# Mutating a nanobody against a Mur ligase C-terminal domain

The starting design is a 123-residue nanobody (VHH) aimed at a Mur ligase C-terminal domain-containing protein from Bacteroidota. All structures and binding effects here are computed, not measured.

Target: MTKGNFEIQNRLNIGDTMAENLKKNVGNLRKENLREKFSDFENVEHRLEFVANVHGIEYINDSKATNVNSTWYALERMQRQIVWIVGGVDKTVDYSTLQQLAKEKVRAIVYIGTNKSKIFENFLDKVDMIVDAGSMEEAVQMGYYIADKGETVLLSPASASFNMFENLEERGNAFKQAVRSL

Starting nanobody: QVQLVETGGGLVQAGGSLRLSCAASGSTSSIDTMGWFRQAPGKEREFVATIQLEFDSTYYADSVKGRFTISRDNGKNMVYLQMHSLKPEDTAIYYCAANSFFPKDSVEFFQYWGQGTQVTVSS

The predicted pose of the binder on its target:
């Protein structure tokens, strides 16, 4: 294992036993082509953009979701259970309107940035897991290890990208690059 | 590195009470969630109760809700499981667990484990 992957696996308690269980859940999917030809999204970059299906896990880039309403729309449209990558530093974000959709559709949250208090206040009793990531690469890797086959890893940040990225396009491109590196 | 030590297990008659304690030591400042899991003979380890330490939010398995209470000591990284109305079905090895993020009740994501303490509930 590389040092970076080893740290994430240790952080998530993905030792030999858990890694074996994840492999069994996914089978030999890592030997498949990492990218399959995907569905007929409108091809709008960074708006519910289907990126890849990696070993049965669907990756969707919604970096254009710079506010809660856009993320509400993204969550409402999801057909599978979600590992939700969310983040930003906007202290004015009111996540309360997302709570019911999160309870219904989100199994785990990976948050990036400094909104820990707001994420926990709104979602602690709605989802089964909340974990912080220090980078988009970490968040995507965490999504890979957390998600079950048939689930979606969704980047829908519900906030502007100010502290971590220059703009939403850089954020969305970081997500796609991280997915390609899986 | 976090180390967990359970105490308080033992033999008790049905209907009785026990209080389990778990002391955490080492690099404890990074702990987000602590809790209790149990394993009966021939069964998989199962969730009992967890507490998220920043917000003191508590979560219980349906089978123990109303009978067990998880709590903690803010100053000493101690977590307790107060067990009342014990049943023979509660007989198991009880493990303290801790983690650096919030996995609520998912046994597979808890990073640190104690050695376990036996609880035996006689008929």
């Amino acid at each position: 294992m590389t040092k970076g992957n080893f740290e994430i696996q240790n952080r998530l308690n993905i030792g030999d036993t858990m890694a074996e269980n994840l492999k069994k859940n996914v089978g030999n999917l890592r030997k498949e082509n990492l990218r399959e030809k995907f569905s007929d999204f409108e091809n709008v970059e960074h708006r519910l953009e289907f990126v890849a299906n990696v070993h049965g896990i669907e990756y969707i880039n919604d970096s254009k979701a710079t506010n809660v309403n856009s993320t509400w729309y993204a969550l409402e449209r999801m057909q599978r259970q979600i590992v939700w990558i969310v983040g930003g530093v906007d202290k004015t974000v009111d996540y309360s309107t997302l709570q019911q959709l999160a309870k219904e559709k989100v199994r785990a949250i990976v948050y990036i940035g400094t909104n820990k208090s707001k994420i926990f206040e709104n979602f602690l009793d709605k989802v089964d897991m909340i974990v912080d990531a220090g980078s988009m690469e970490e968040a995507v890797q965490m999504g890979y290890y957390i998600a079950d086959k048939g689930e979606t890893v969704l980047l829908s940040p519900a906030s502007a990208s100010f502290n971590m990225f220059e703009n939403l396009e850089e954020r969305g491109n970081a997500f796609k690059q991280a997915v390609r590196s899986l | 590195q976090v180390q967990l030590v359970e105490t308080g297990g033992g033999l008790v008659q049905a209907g009785g009470s026990l209080r389990l304690s778990c002391a955490a030591s080492g690099s404890t400042s990074s702990i987000d969630t602590m809790g209790w899991f149990r394993q009966a003979p021939g069964k998989e380890r199962e969730f009992v109760a967890t507490i998220q330490l920043e917000f003191d939010s508590t979560y219980y398995a349906d089978s123990v809700k109303g009978r067990f209470t998880i709590s903690r000591d803010n100053g000493k990284n101690m977590v307790y499981l107060q067990m009342h109305s014990l049943k023979p079905e509660d007989t198991a090895i009880y493990y303290c667990a801790a983690n650096s993020f919030f996995p609520k009740d998912s046994v597979e994501f808890f990073q640190y484990w104690g050695q376990g303490t036996q609880v035996t509930v006689s008929s």

Numbering runs sequentially along each chain, not by an antibody scheme. The nanobody's CDR2 lies against the target's helix around Phe120 and the following loop at Leu124. CDR3 covers the target's Met129–Val131 strand and reaches Leu12 and Ile146, while CDR1 meets its Lys116. Each trial mutates the parent, meaning the best design so far.

## Trial 1: Y59L and S100T

So here's the deal with Y59L plus S100T: predicted binding is far worse, with no reliable pose. In CDR2, Tyr59 hydrogen-bonds to the target's Asp125 and Leu124 backbone, which a leucine side chain cannot do. CDR3's Ser100 only grazes the target's Arg11, so the tyrosine is the likelier culprit.

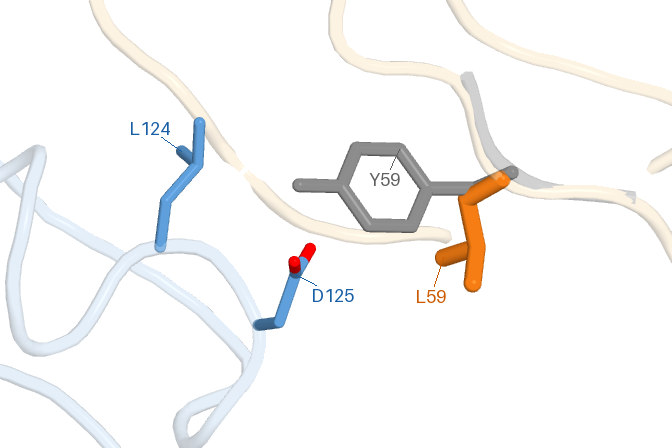
Y59L laid onto the parent's pose near Leu124 and Asp125, with the old side chain gray, the new one orange and target residues blue. Only one of the repeated predictions is pictured each time, with dashes for its possible hydrogen bonds; only those that persist from model to model count as bonds in the text.

## Trial 2: F55I and Y59K

F55I with Y59K is a large predicted loss, and the model finds no convincing placement. CDR2's Phe55 rests on the target's Phe120, Glu121 and Leu124, which shorter, branched isoleucine may cover poorly. Lysine could in principle pair with the target's Asp125, but lacks tyrosine's rigidity.

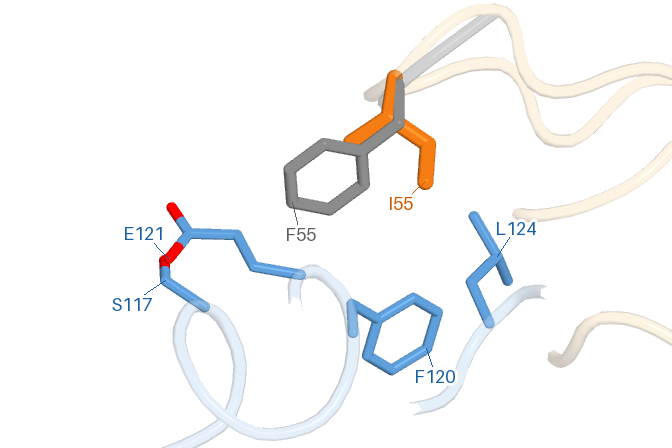
F55I on the parent's pose, beside the target's Phe120, Glu121 and Leu124.

## Trial 3: F55G and F101Y

The F55G/F101Y variant versus the parent: its modelled binding is much weaker and its pose uncertain. Glycine removes the side chain covering the target's helix. CDR3's Phe101 sits on the target's Leu12, Met129 and Val131, greasy surroundings that may not welcome a hydroxyl.

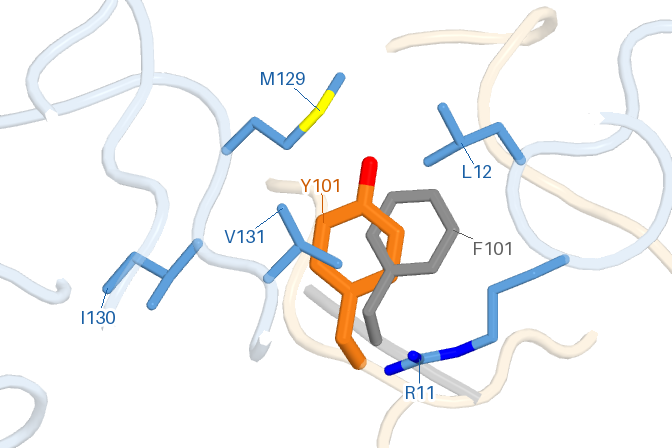
F101Y on the parent's pose, near the target's Leu12, Met129 and Val131.

## Trial 4: E54I and K104M

With E54I and K104M, predicted affinity drops sharply, leaving no trustworthy pose. CDR2's Glu54 forms a salt bridge with the target's Lys116, and CDR3's Lys104 does so with its Asp128. Neutral replacements can keep neither pairing, though their separate costs are unknown.

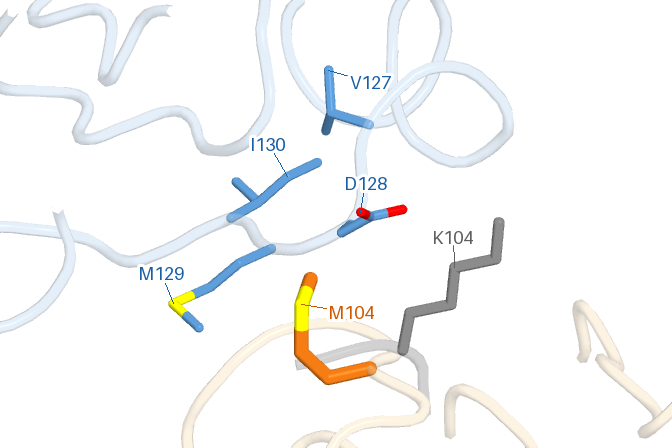
K104M on the parent's pose, beside the target's Asp128.

## Trial 5: F102M and F109M

The F102M/F109M pair is predicted to badly underperform the parent, and docks without confidence. In CDR3, Phe102 touches the target's Phe120, Leu124, Met129 and Ile130, also bonding backbone to backbone with Ile130. Phe109 covers the target's Leu12, Met129 and Ile146. Methionine stays hydrophobic, so ring shape probably matters at one or both sites.

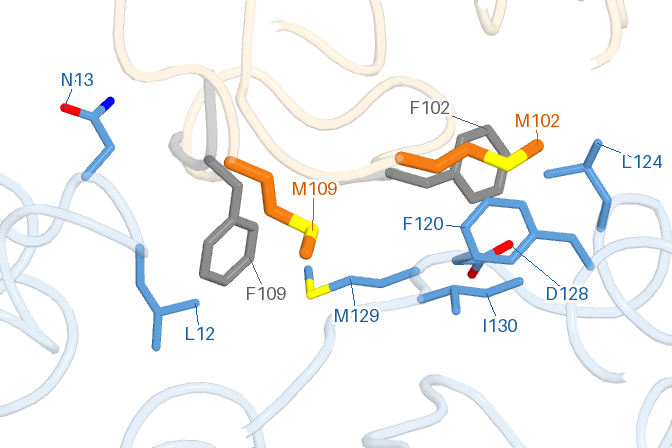
F102M and F109M on the parent's pose, near the target's Leu12, Phe120 and Met129.

## Trial 6: F55T and F110L

Were the binder to take on F55T and F110L, the expected result would be much poorer binding, with no settled pose. Threonine offers the target's helix little nonpolar surface. CDR3's Phe110 bonds to the target's Asn13 through its backbone, so any harm from leucine may come through loop shape.

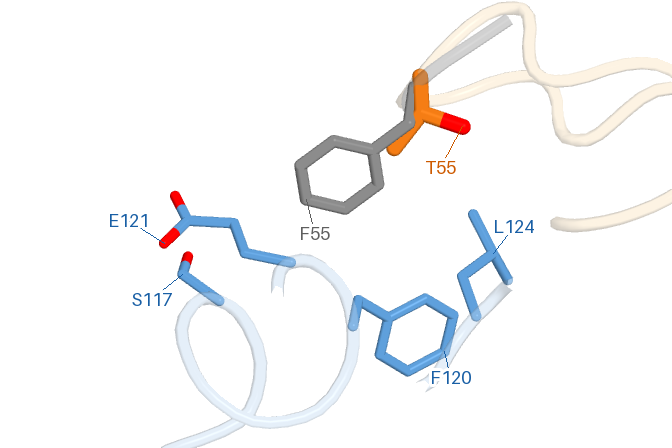
F55T on the parent's pose, beside the target's Phe120 and Leu124.

## Trial 7: F55M and F109W

Here's the deal with F55M and F109W: predicted binding improves, making this the new parent. Met55 keeps the target's Phe120 and Leu124 but lets go of Glu121. Trp109 meets the same target residues as before, Leu12, Met129 and Ile146, and its larger ring may cover them better. Neither mutation is isolated, and the gain comes despite Phe102 leaving the target's Phe120 and Lys104 losing its salt bridge.

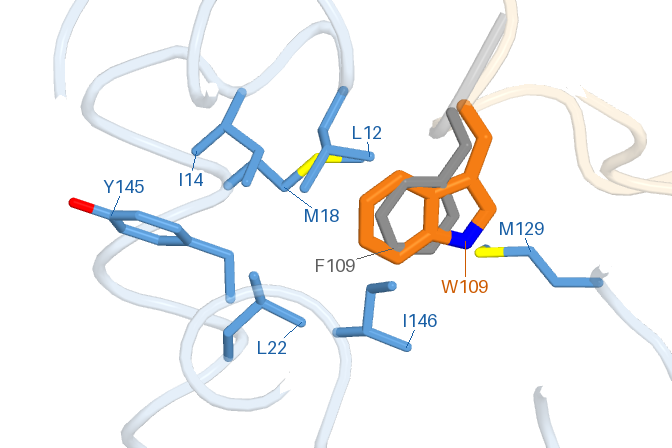
F109W among the target's Leu12, Met129 and Ile146.

## Trial 8: D32Y and S100Q

D32Y with S100Q is a heavy loss for computed binding, and no dependable pose emerges. Tyrosine removes the charge that pairs CDR1's Asp32 with the target's Lys116. In this parent, Ser100 hydrogen-bonds to the target's Arg11, an arrangement that longer glutamine may not fit.

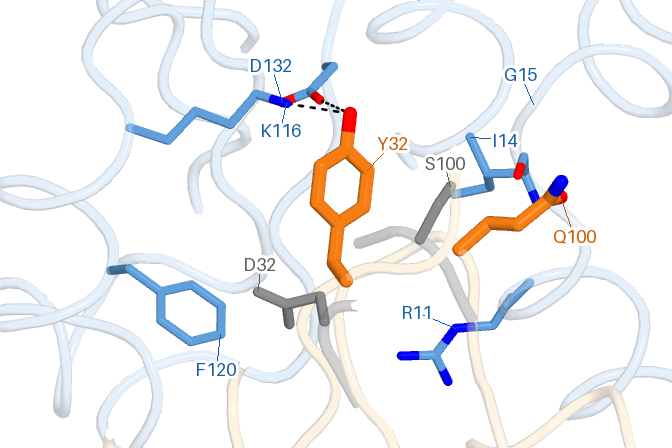
D32Y and S100Q near the target's Lys116 and Arg11.

## Trial 9: F102I and F110L

F102I/F110L versus the parent: the variant is predicted to bind far more weakly, its position unresolved. Isoleucine branches close to the backbone, which could disturb Phe102's bond to the target's Ile130 as well as its fit against Leu124 and Met129. Leu110 again accompanies a loss, so it may share the blame.

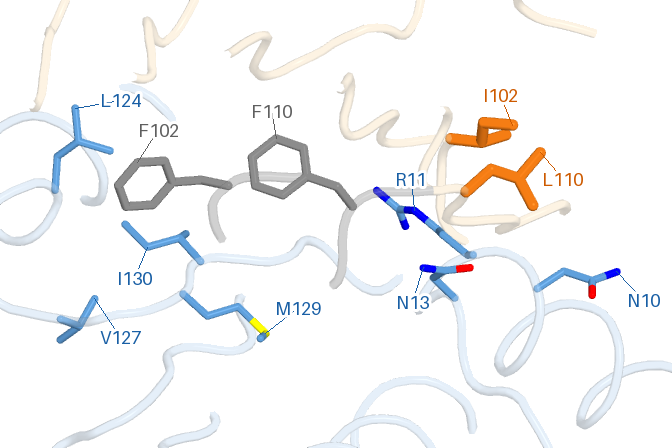
F102I and F110L on the parent's pose, near the target's Ile130 and Asn13.

## Trial 10: S100N and W109F

In the event of S100N and W109F, affinity is expected to decrease. Asn100 makes no lasting contact where serine bonded to the target's Arg11. Phe109 retains only the target's Met129, giving up Leu12 and Ile146, and Lys104's restored salt bridge does not make up the difference. This fits a preference for tryptophan, but Asn100 confounds the comparison.

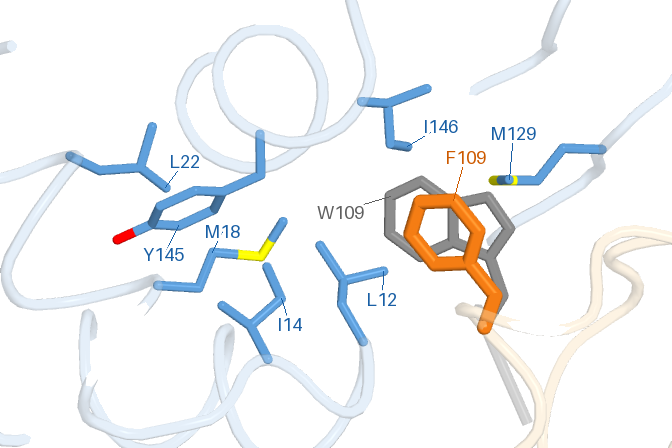
W109F among the target's Leu12, Met129 and Ile146.

## Trial 11: F101Q and E108S

F101Q with E108S falls far short of the parent in the predictions, yielding no credible pose. Polar glutamine replaces a ring lying against the target's Arg11, Leu12, Met129 and Val131. CDR3's Glu108 reaches the target's Asn13 only through its backbone, so losing the ring seems the stronger explanation.

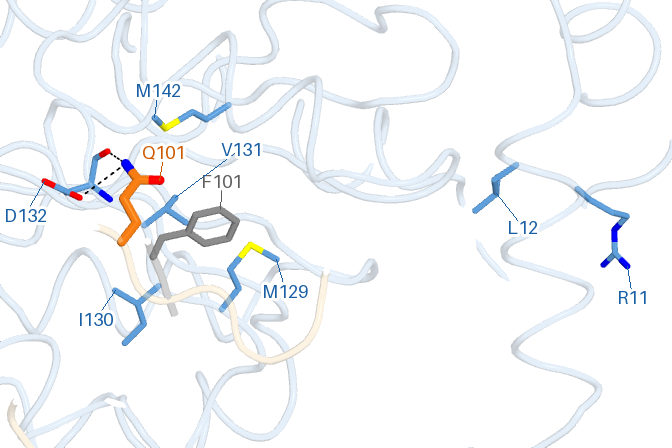
F101Q near the target's Leu12, Met129 and Val131.

## Trial 12: S100N and E108L

Giving the binder S100N and E108L would mean a large predicted loss and an uncertain pose. Asparagine may again forfeit serine's bonds to the target's Arg11. Leucine could still make Glu108's backbone bond to the target's Asn13, so the contacts don't fully explain a drop this large.

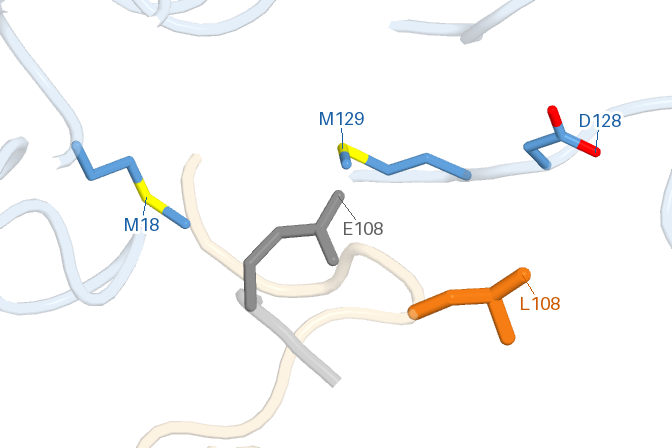
E108L on the parent's pose, near the target's Met18, Asp128 and Met129.

## Trial 13: D32F and F102V

As for D32F with F102V, modelled binding is much worse, and no placement is convincing. Phe32 cannot form a salt bridge with the target's Lys116, and valine is probably too small to span its Leu124, Met129 and Ile130.

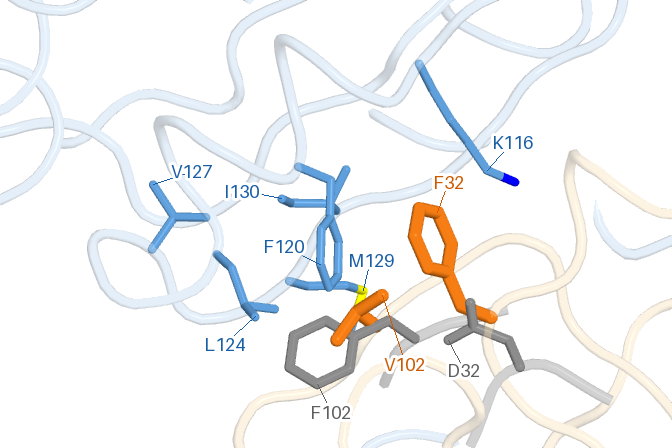
F102V and D32F near the target's Lys116, Leu124 and Ile130.

## Trial 14: F101Y and P103Y

F101Y plus P103Y is a major predicted loss. The pose shifts, and Tyr101 holds only the target's Val131, losing Arg11, Leu12 and Met129. CDR3's Tyr103 presses on the target's Asp128 and Met129, which proline merely brushed, and Trp109 picks up its Tyr145. However, Glu54's salt bridge, Ser100's bond to the target's Arg11 and Lys104's packing on its Asp128 all go. The added bulk may pry the binder out of position.

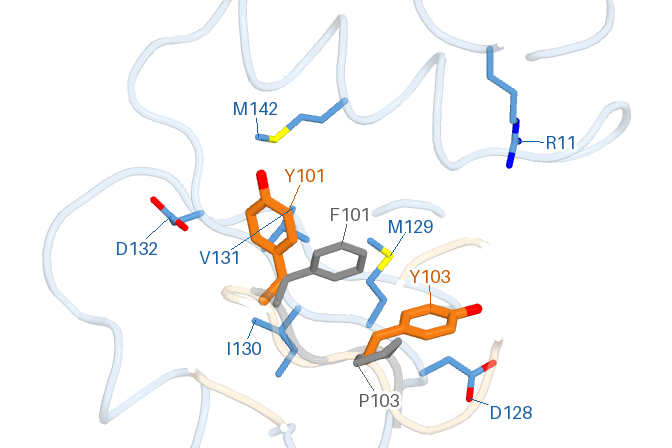
F101Y and P103Y near the target's Asp128, Met129 and Val131.

## Trial 15: M55R and P103V

M55R/P103V versus the parent: the variant is predicted to bind far more tightly and becomes the parent. Arg55 lies on the target's Phe120 and Leu124 and regains Glu121. Its long chain and positive tip plausibly suit that greasy patch with an acidic edge, though no salt bridge appears.

Val103 settles on the target's Met129 and the pose shifts. Phe102 now touches the target's Asp128, while Lys104 gains both a salt bridge and a backbone hydrogen bond with it. Replacing proline may free CDR3 to align with the target's backbone, although the credit cannot be divided between the mutations. Ser100's bond to the target's Arg11 and Trp109's contact with its Leu12 are lost.

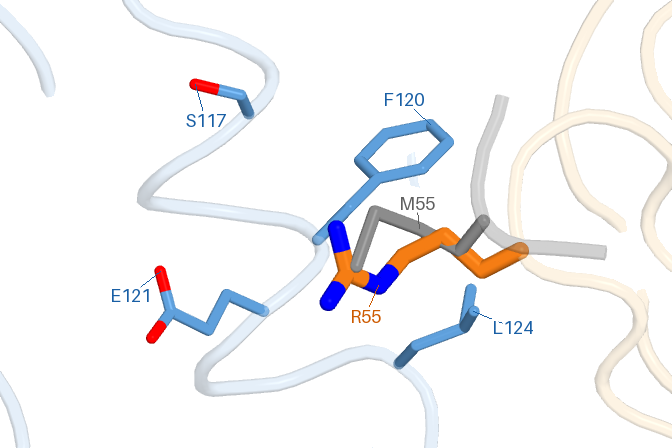
M55R beside the target's Phe120, Glu121 and Leu124.

## Trial 16: S57L and F101L

With S57L and F101L, expected affinity falls steeply and the pose becomes unreliable. CDR2's small Ser57 sits against the target's Leu124, where leucine may crowd it. Leu101 stays nonpolar but loses the flat ring resting on the target's Met129 and Val131.

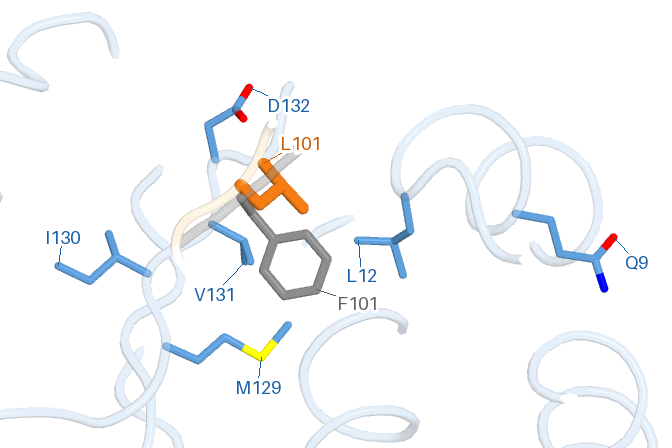
F101L near the target's Met129 and Val131.

## Trial 17: E108Q and Y112S

E108Q with Y112S outperforms the parent in the predictions and is carried forward. Glu108's backbone bond, by now to the target's Gly4, gives way to Gln108 just brushing Asn13. CDR3 position 112 makes no persistent contact before or after, so the benefit looks indirect. Phe101 regains the target's Arg11, Trp109 regains its Leu12, and Gln111 bonds to its Arg11 backbone.

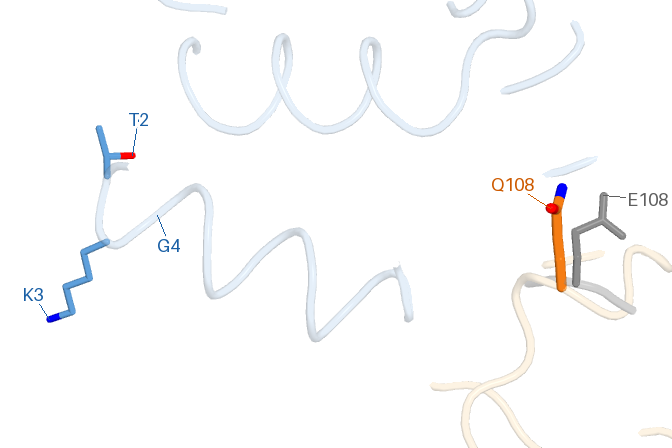
E108Q with the target's Thr2, Lys3 and Gly4.

## What this target wants

The best design comes from trial 17 and carries F55R, P103V, E108Q, F109W and Y112S. It is predicted to bind far better than the start, with a confidently modelled interface.

Final nanobody: QVQLVETGGGLVQAGGSLRLSCAASGSTSSIDTMGWFRQAPGKEREFVATIQLERDSTYYADSVKGRFTISRDNGKNMVYLQMHSLKPEDTAIYYCAANSFFVKDSVQWFQSWGQGTQVTVSS

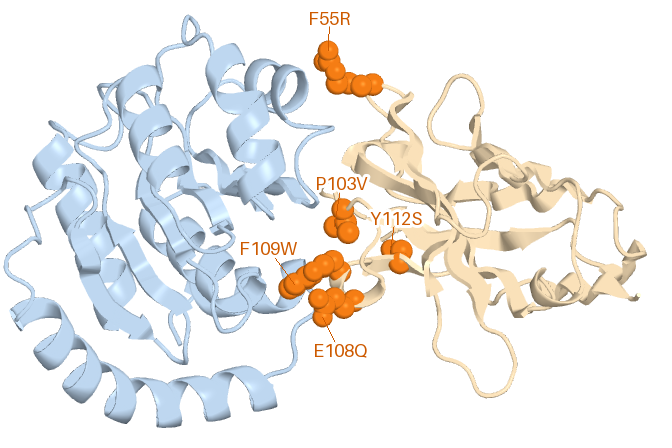
The final complex, with the target pale blue, the binder pale orange and side chains that differ from the start as orange spheres.

Since all mutations came in pairs, single-position preferences are inferences. The predictions favor an aromatic CDR3 over the hydrophobic surface around the target's Met129: phenylalanine at binder positions 101 and 102, tryptophan at 109, and compact valine at 103. Backbone bonds from Phe102 and Lys104 to the target's Ile130 and Asp128 align that loop.

In CDR2, they favor a long side chain at 55, with arginine in the best design, and small Ser57 against the target's Leu124. Around the edge, keep the binder's Glu54 for the target's Lys116, Tyr59 for its Asp125 and Lys104 for its Asp128.

The predictions argue against short or branched residues at binder position 55, replacing Phe101 or Phe102, and stripping those polar partners. Aromatics at 32, substitutions at 100, tyrosine at 103 and leucine at 110 also appear only in variants predicted to bind worse.